The target was a TIGR02450 family Trp-rich protein from Betaproteobacteria.

Target sequence: MNPLNPKKLLLTKWTAVTPVAKQKHFLVSRVVQPDLPTDPIELVELEAVFSKATQIMPWRDLQDEGVWKQGWV

Starting binder sequence: GLSPAEMEAHGREFMQNKEAKFKRALKRGDKSEKMLQEMKEAPIVLEDYAEDNPEVRRYAEIFKRMYKEYENQ

A model of the two together, with the target as the first chain:
Amino acid sequence: MNPLNPKKLLLTKWTAVTPVAKQKHFLVSRVVQPDLPTDPIELVELEAVFSKATQIMPWRDLQDEGVWKQGWV
Amino acid sequence: GLSPAEMEAHGREFMQNKEAKFKRALKRGDKSEKMLQEMKEAPIVLEDYAEDNPEVRRYAEIFKRMYKEYENQ
């Protein structure tokens, strides 16, 4: 399990363990801000480097080492 | 996301921009950990763009050589 701080995820780099449609390398393009600044961060936007395809997901999904590796590898 | 034609143009732009950026860094001679990491990552990310593309493979080779030269400054 990857220990993560959602406040520090912006522009971090990620590698999909099992690429889909040859999209293997990603970056966190946005940390979705909650309506209130004191509410917890729940969601991030991941962007595939070349296709620019984006997906919004719970930041906790990045903790699953079976799906995501930290960094571009 | 980008269309196939747009992805091809994006990949070519990526390779050209990174080559220019890395050439400037090598000429300046001031070693930067951020630049070192970028040079290491460029060939890794190119894998997503075009498998078995000779131009992409040539740029990957060029960037690996630049990384080694920059690391030794």
């Amino acid at each position: 399990m990857n220990p993560l701080n959602p406040k520090k995820l912006l522009l971090t780099k990620w590698t999909a363990v099992t690429p889909v449609a040859k999209q293997k390398h990603f970056l966190v393009s946005r940390v979705v801000q909650p309506d209130l600044p004191t509410d917890p961060i729940e969601l991030v936007e991941l962007e595939a480097v070349f296709s620019k395809a984006t997906q919004i997901m719970p930041w906790r999904d990045l903790q699953d080492e079976g799906v995501w590796k930290q960094g571009w590898v | 996301g980008l269309s196939p034609a747009e992805m091809e143009a994006h990949g070519r732009e990526f390779m050209q921009n990174k080559e220019a950026k890395f050439k400037r860094a090598l000429k300046r001679g001031d070693k930067s950990e951020k630049m070192l990491q970028e040079m290491k990552e460029a060939p890794i990310v190119l894998e997503d763009y075009a498998e078995d593309n000779p131009e992409v493979r040539r740029y990957a080779e060029i960037f690996k050589r630049m990384y080694k030269e920059y690391e030794n400054q």

All structures and binding effects described here were predicted by a model, and experiments might show something different.

## Variant 1: F14->W and I44->G

F14->W with I44->G gave a worse predicted binder than the template, meaning the best design so far, here the starting sequence. In the template, binder F14 on helix 1 packed against target F50, and binder I44 on helix 2 against target H25 and V73. The variant could not be placed reliably on the target. Tryptophan may have crowded F50, while glycine removed a hydrophobic side chain and may have loosened the helix, but the two effects could not be separated.

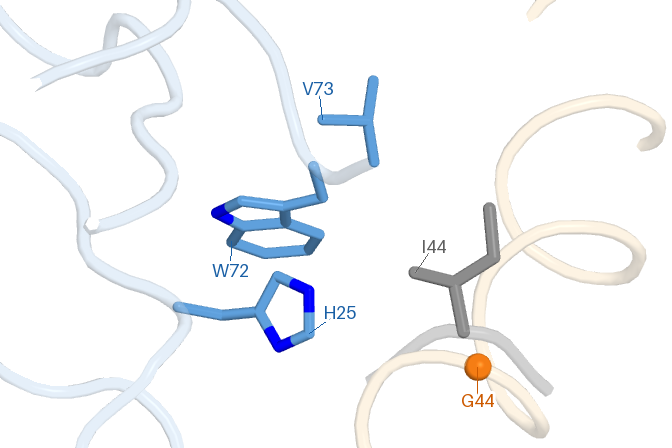
I44->G with target H25, W72 and V73, showing the old side chain in gray, the new one in orange and target residues in blue. The close-ups each come from a single predicted structure, whose polar contacts are dashed; the description keeps to bonds found in a majority of the models.

## Variant 2: M7->L and E41->D

M7->L and E41->D together were predicted to destabilize the complex. Binder M7 on helix 1 had rested against target F50 and S51. Binder E41 on helix 2 had lain against target K13 and W72, forming a salt bridge with the lysine. No dependable binding arrangement emerged for the variant. Both edits conserved chemistry but shortened reach, so aspartate may have fallen short of K13, or branched leucine may have fitted less well than flexible methionine.

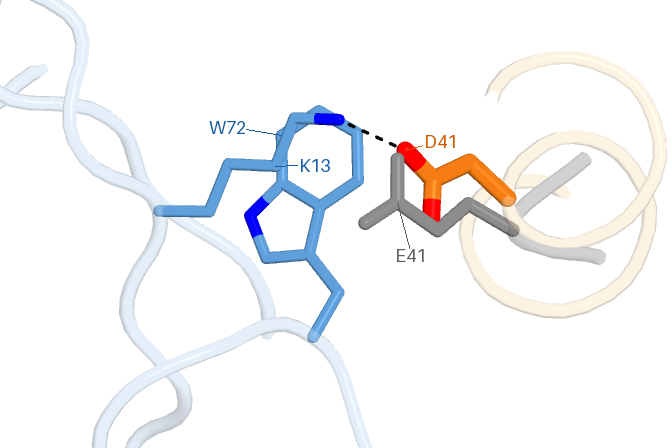
E41->D with target K13 and W72.

## Variant 3: V45->T

Swapping in V45->T left the design a weaker predicted binder. Binder V45 on helix 2 had been nestled among target V49, F50 and W72, and the variant's position on the target was uncertain. Threonine has nearly the shape of valine, with a hydroxyl replacing a methyl group. This single edit therefore suggested that the hydrophobic patch tolerated a polar group poorly, probably because the hydroxyl would give up water without finding another partner.

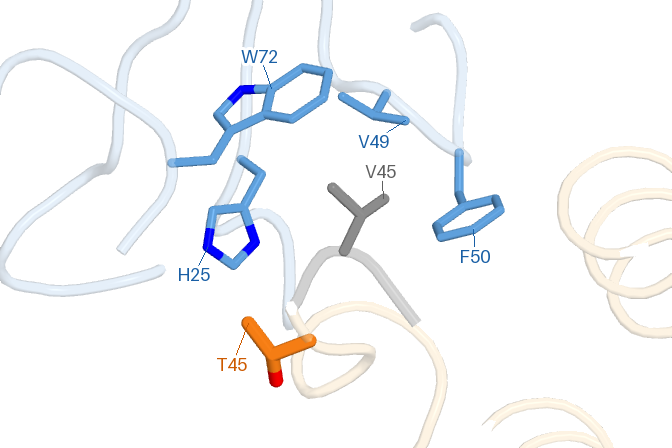
V45->T, laid onto the template's pose, with target H25, V49, F50 and W72.

## Variant 4: H10->I and D48->Q

H10->I with D48->Q was evaluated for its effect on binding, and the prediction was unfavorable. Binder H10 on helix 1 had hydrogen-bonded to the backbone of target V49 and touched target F50 and K52. Binder D48 on helix 2 had packed against target K24 and H25, hydrogen-bonding to the latter's backbone and side chain. The variant's contacts were unresolved. Isoleucine's side chain cannot hydrogen-bond, and glutamine is longer than aspartate and uncharged, so either edit could have disrupted a polar anchor.

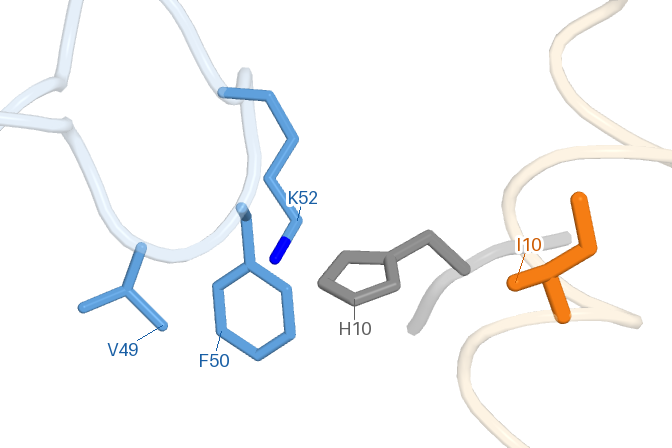
H10->I, laid onto the template's pose, with target V49, F50 and K52.

## Variant 5: D48->H

D48->H gave a far worse predicted binder. The model found no convincing placement for it, whereas the template's aspartate had been hydrogen-bonded to target H25, next to target K24. A compact, negative carboxylate suits a site offering hydrogen-bond donors beside a lysine. A bulkier, mostly neutral imidazole probably reproduced neither that geometry nor that charge.

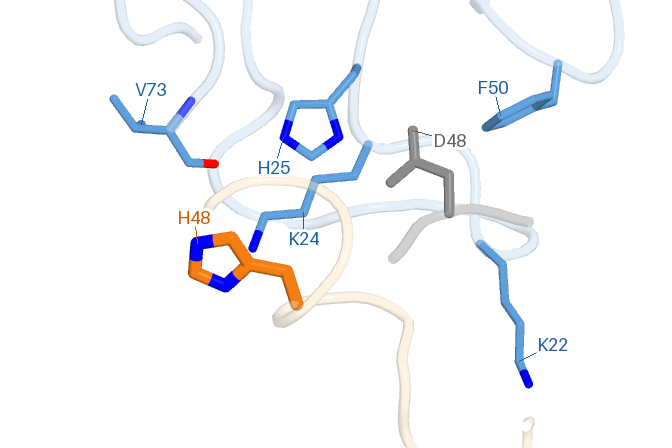
D48->H, laid onto the template's pose, with target K22, K24, H25, F50 and V73.

## Variant 6: G1->A and M7->K

The computed outcome of G1->A with M7->K was a less stable complex. Binder G1, in the N-terminal loop, had only grazed target S51, K52 and A53, while binder M7 had packed against target F50 and S51. The variant had no well-defined binding mode. Lysine may have been unwelcome beside an aromatic ring and near the like-charged K52, although a contribution from alanine could not be excluded.

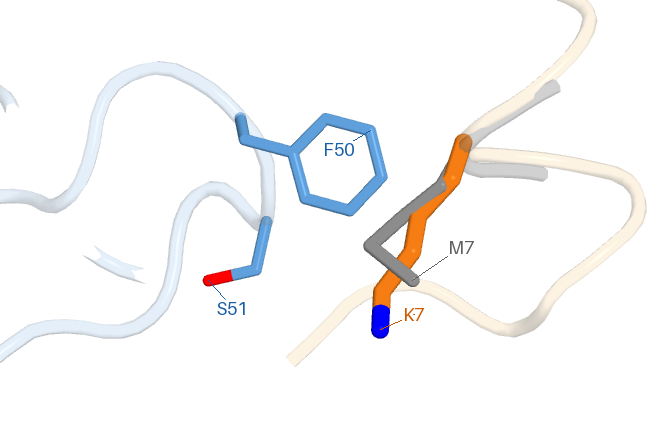
M7->K with target F50 and S51.

## Variant 7: D48->F

Introducing D48->F weakened predicted binding. Phenylalanine offered no side-chain hydrogen bonds to target H25 and no charge to complement target K24, and the variant did not settle into a trustworthy pose. Glutamine, histidine and phenylalanine had now all appeared at binder position 48 in poorer designs, consistent with this template relying on the short carboxylate. The contacts did not explain why histidine cost more than phenylalanine.

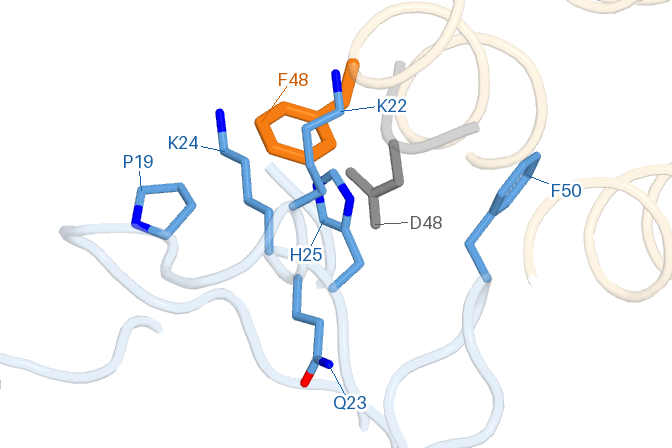
D48->F with target P19, K22, Q23, K24, H25 and F50.

## Variant 8: L2->I and F14->I

For L2->I with F14->I, the predicted effect on binding was unfavorable. Binder L2 had lain against target S51 and K52, its backbone hydrogen-bonded to that of S51, and binder F14 had met target F50. The new contacts could not be assigned. Both positions stayed hydrophobic, which pointed to shape: branching near the backbone may have disturbed the loop, or the aromatic contact with F50 may have been missed.

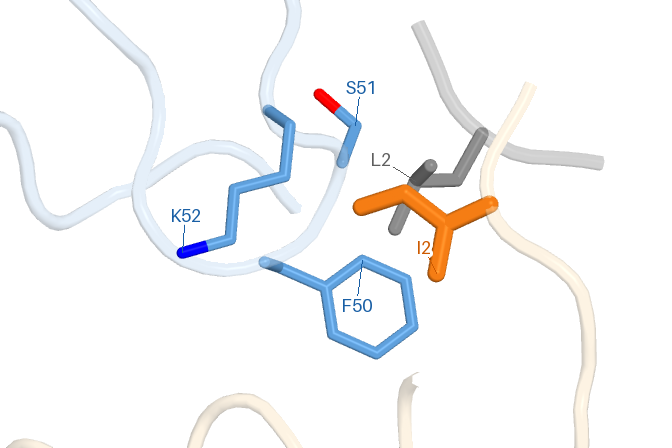
L2->I with target F50, S51 and K52.

## Variant 9: L2->H and D48->H

L2->H with D48->H produced a far worse binder in the model. The edits replaced the leucine beside target S51 and K52 and the aspartate bonded to target H25, leaving the binder's placement in doubt. Because D48->H had caused a large loss alone, it could account for this result, and little could be inferred about histidine at binder position 2.

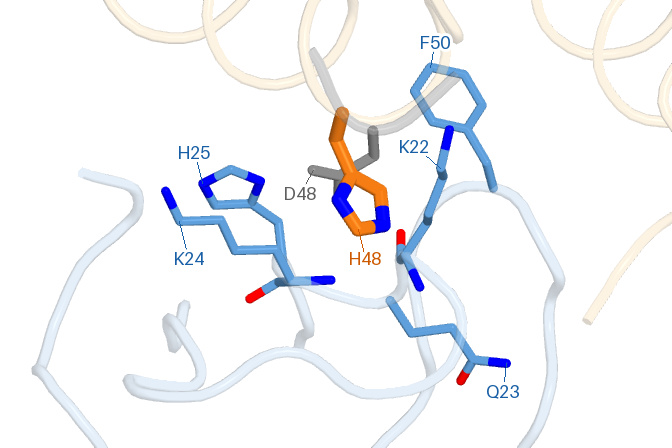
D48->H, laid onto the template's pose, with target K22, Q23, K24, H25 and F50.

## Variant 10: E41->R and V45->E

E41->R and V45->E were predicted to destabilize the complex severely. No reliable pose was obtained, but the old contacts suggested two problems. Arginine put a positive charge where glutamate had paired with target K13, and the new glutamate put a negative charge where valine had met target V49, F50 and W72. Charge repulsion, the cost of burying a carboxylate, or both may have been responsible.

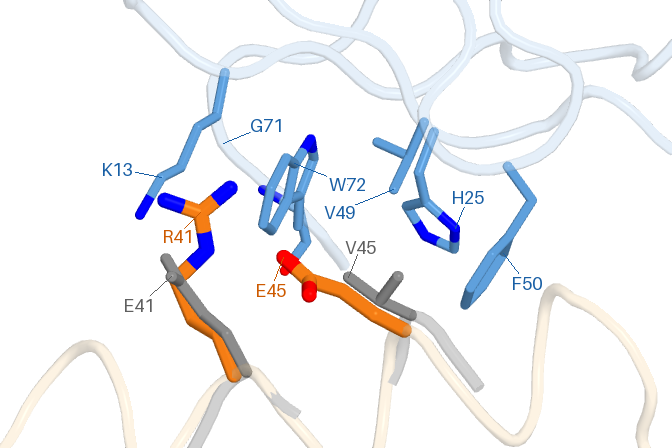
V45->E and E41->R, laid onto the template's pose, with target K13, H25, V49, F50, G71 and W72.

## Variant 11: M7->K and H10->F

Swapping in M7->K and H10->F left a design expected to bind more weakly. Both original residues had contacted target F50 from helix 1, and where their replacements sat remained unclear. Phenylalanine kept a ring at binder position 10 but could not supply histidine's hydrogen bond to the backbone of target V49. Lysine at position 7 again accompanied a loss, though again alongside another edit.

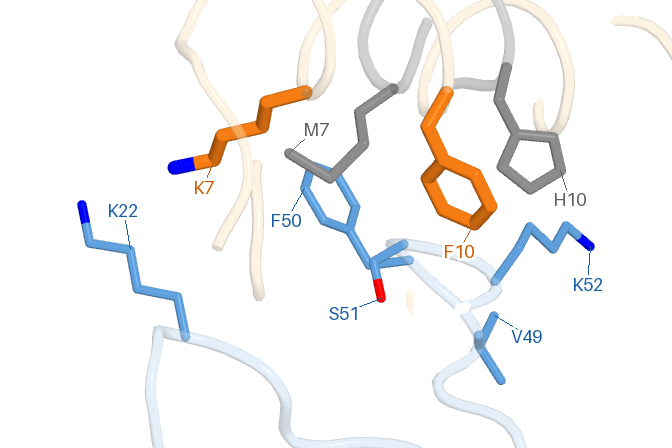
H10->F and M7->K with target K22, V49, F50, S51 and K52.

## Variant 12: H10->M and L46->M

H10->M with L46->M was assessed, and the computed effect on binding was unfavorable. Binder L46 on helix 2 had only brushed target F50, whereas binder H10 had both packed against it and bonded to the target backbone. The variant yielded no interpretable interface. Like isoleucine and phenylalanine, methionine made position 10 nonpolar, hinting that hydrogen bonding mattered there, although none of these edits was tested alone.

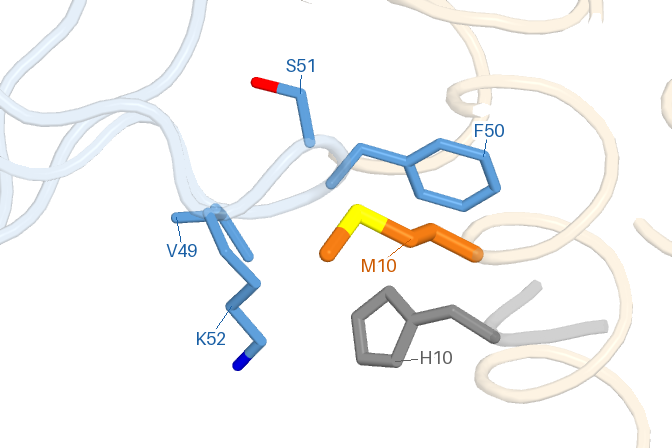
H10->M with target V49, F50, S51 and K52.

## Variant 13: G1->E

G1->E gave essentially no change in predicted binding. The glycine had been at the fringe of target S51, K52 and A53, and the glutamate made no persistent contact with the target. The binder's N-terminus probably left the added charge in solvent, where it neither helped nor hurt. The starting sequence remained the template.

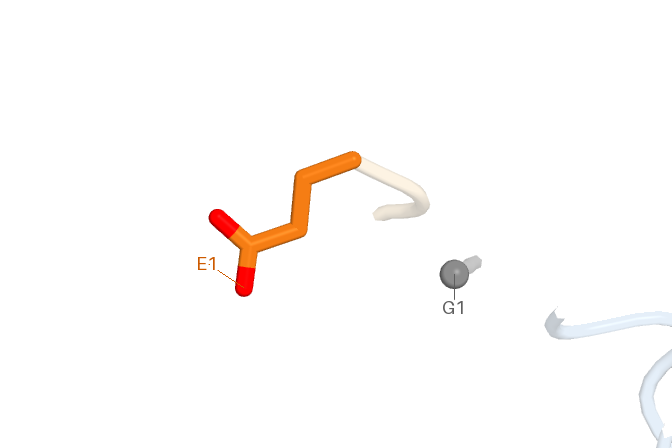
G1->E, with the old binder laid onto the new pose and no target residue close enough to be drawn.

## Variant 14: L2->V and F14->L

The modelled outcome of L2->V with F14->L was a destabilized complex. Each edit shrank a hydrophobic side chain, one beside target S51 and K52 and the other against target F50, and the variant could not be positioned with confidence. As in variant 8, hydrophobicity alone seemed insufficient, but the loss could not be traced to either position.

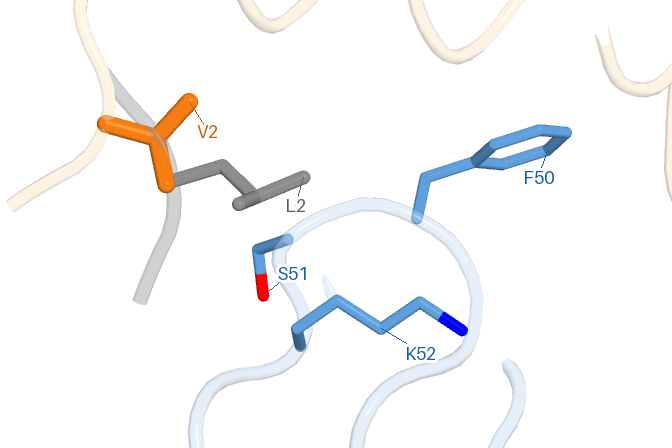
L2->V, laid onto the template's pose, with target F50, S51 and K52.

## Variant 15: H10->N

Swapping in H10->N made the design a stronger predicted binder. Histidine had hydrogen-bonded to the backbone of target V49 and packed against target F50 and K52. Asparagine instead bonded to the backbone of target S51 and packed against S51 and K52.

The surrounding contacts also shifted. Binder G11 gained a backbone-to-backbone hydrogen bond with target F50, binder F14 reached target V49, and binder M15 met F50. In exchange, binder L2 lost its hydrogen bond and packing with S51, and binder M7 left F50. The smaller amide apparently kept a polar anchor while letting helix 1 settle differently against this target loop. This variant became the template.

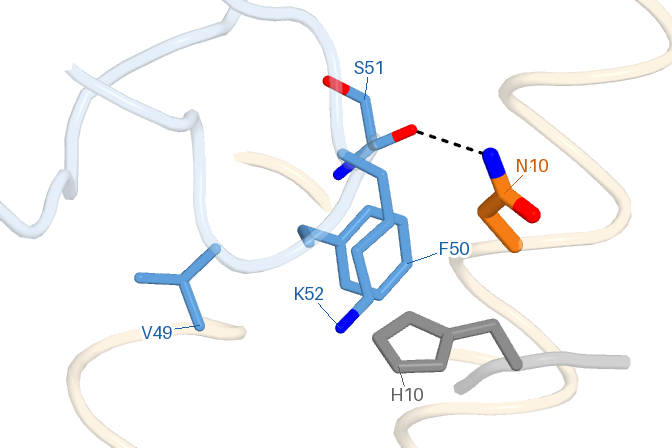
H10->N with target V49, F50, S51 and K52.

## Variant 16: M7->Q and K34->E

M7->Q with K34->E was evaluated against the new template, and the predicted effect on binding was favorable. Binder Q7 packed against target S51, as methionine had, and binder position 34 on helix 2 made no lasting target contact before or after. These contacts did not explain the gain. Glutamine may have suited a site no longer touching target F50, or the added negative charge may have complemented the target's lysines from a distance. Both edits were carried forward.

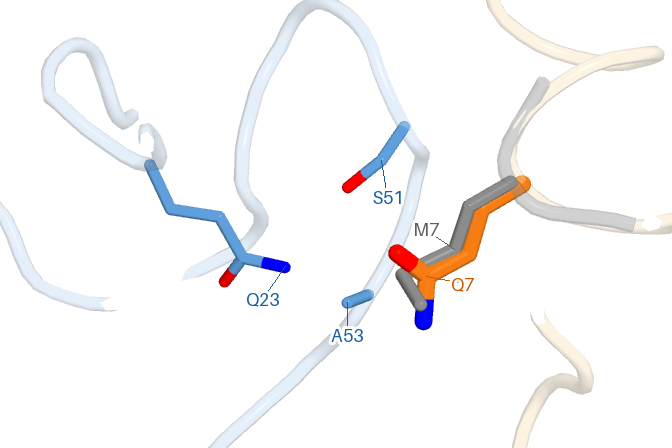
M7->Q with target Q23, S51 and A53.

## Variant 17: N10->F and V45->I

N10->F with V45->I gave a far worse predicted binder. Binder F10 packed against target F50 and K52, without asparagine's bond to the backbone of target S51. Binder I45 kept valine's contacts with target H25 and W72 but exchanged V49 for F50.

The contacts that binder G11, F14 and M15 had gained in variant 15 disappeared. Binder L2 returned to S51, and binder D48 regained a bond to the backbone of target H25. This partial return to the starting arrangement suggested that a bulky ring at position 10 had displaced helix 1, although neither edit was isolated. The template was retained.

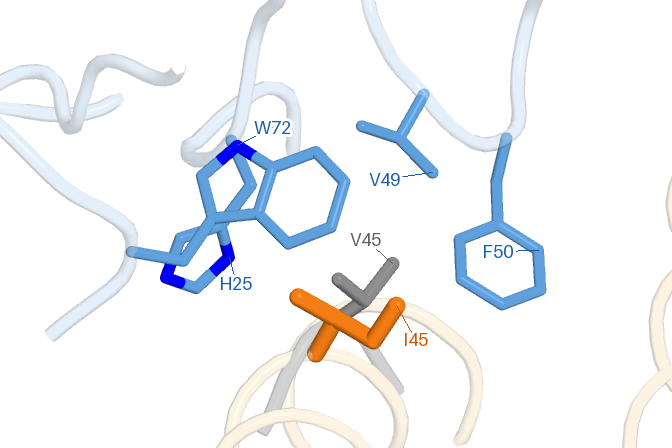
V45->I with target H25, V49, F50 and W72.

## Variant 18: V45->I and L46->M

V45->I and L46->M together were predicted to stabilize the complex. Binder I45 kept valine's contacts with target H25, V49 and W72 and added F50. Binder M46 lay against F50, as leucine had in the template, and binder V56 on helix 3 now joined them. Slightly larger or longer hydrophobic side chains plausibly filled the space around F50 better, though neither edit could be credited alone. The result also pointed to N10->F as the likelier liability in variant 17. Both edits were kept.

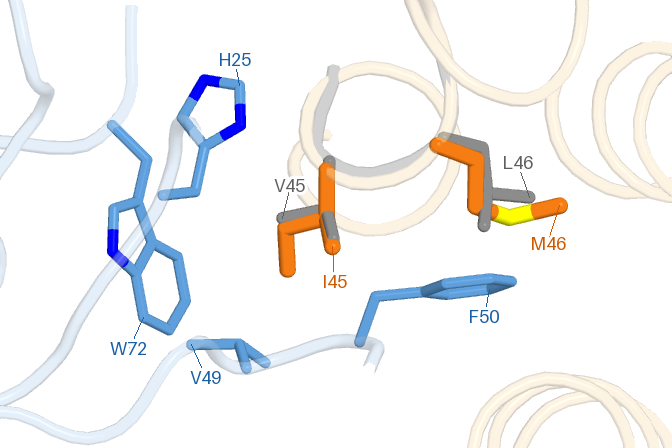
V45->I and L46->M with target H25, V49, F50 and W72.

## Final design

Variant 18 was the best design overall and was predicted to bind far better than the start. It carried M7->Q, H10->N, K34->E, V45->I and L46->M.

Final binder sequence: GLSPAEQEANGREFMQNKEAKFKRALKRGDKSEEMLQEMKEAPIIMEDYAEDNPEVRRYAEIFKRMYKEYENQ

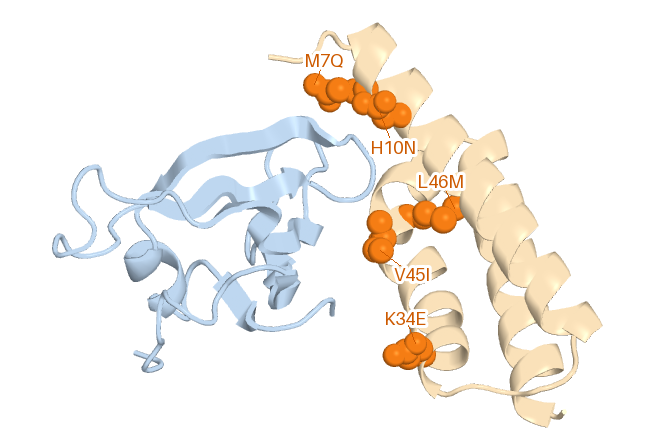
The whole final complex, with the target in pale blue, the binder in pale orange and side chains that differ from the start as orange spheres.

## What the target wanted from a binder

The predictions favored a hydrophobic enclosure for target F50, formed by binder F14, M15, I45, M46, Y49 and V56. Binder position 45, which also met target H25, V49 and W72, was best served by a branched, nonpolar side chain, and binder I44 extended the packing to target H25 and V73.

Around this core, they favored a small hydrogen-bonding residue at binder position 10, with N10 and G11 engaging the target backbone at S51 and F50. Acidic residues complemented the lysines, binder E41 pairing with target K13 and binder D52 with target K22. In the final model, binder Q7 also hydrogen-bonded to target Q23, and binder Y49 to the backbone of K22.

The predictions argued against polarity at binder position 45 and, with less certainty because the edits came in pairs, against nonpolar residues at position 10 and the replacements tried for L2, F14, E41 and I44. Rings in place of binder D48 were costly in the starting arrangement, yet D48 was not among the final contacts, so its importance may depend on how the binder sits.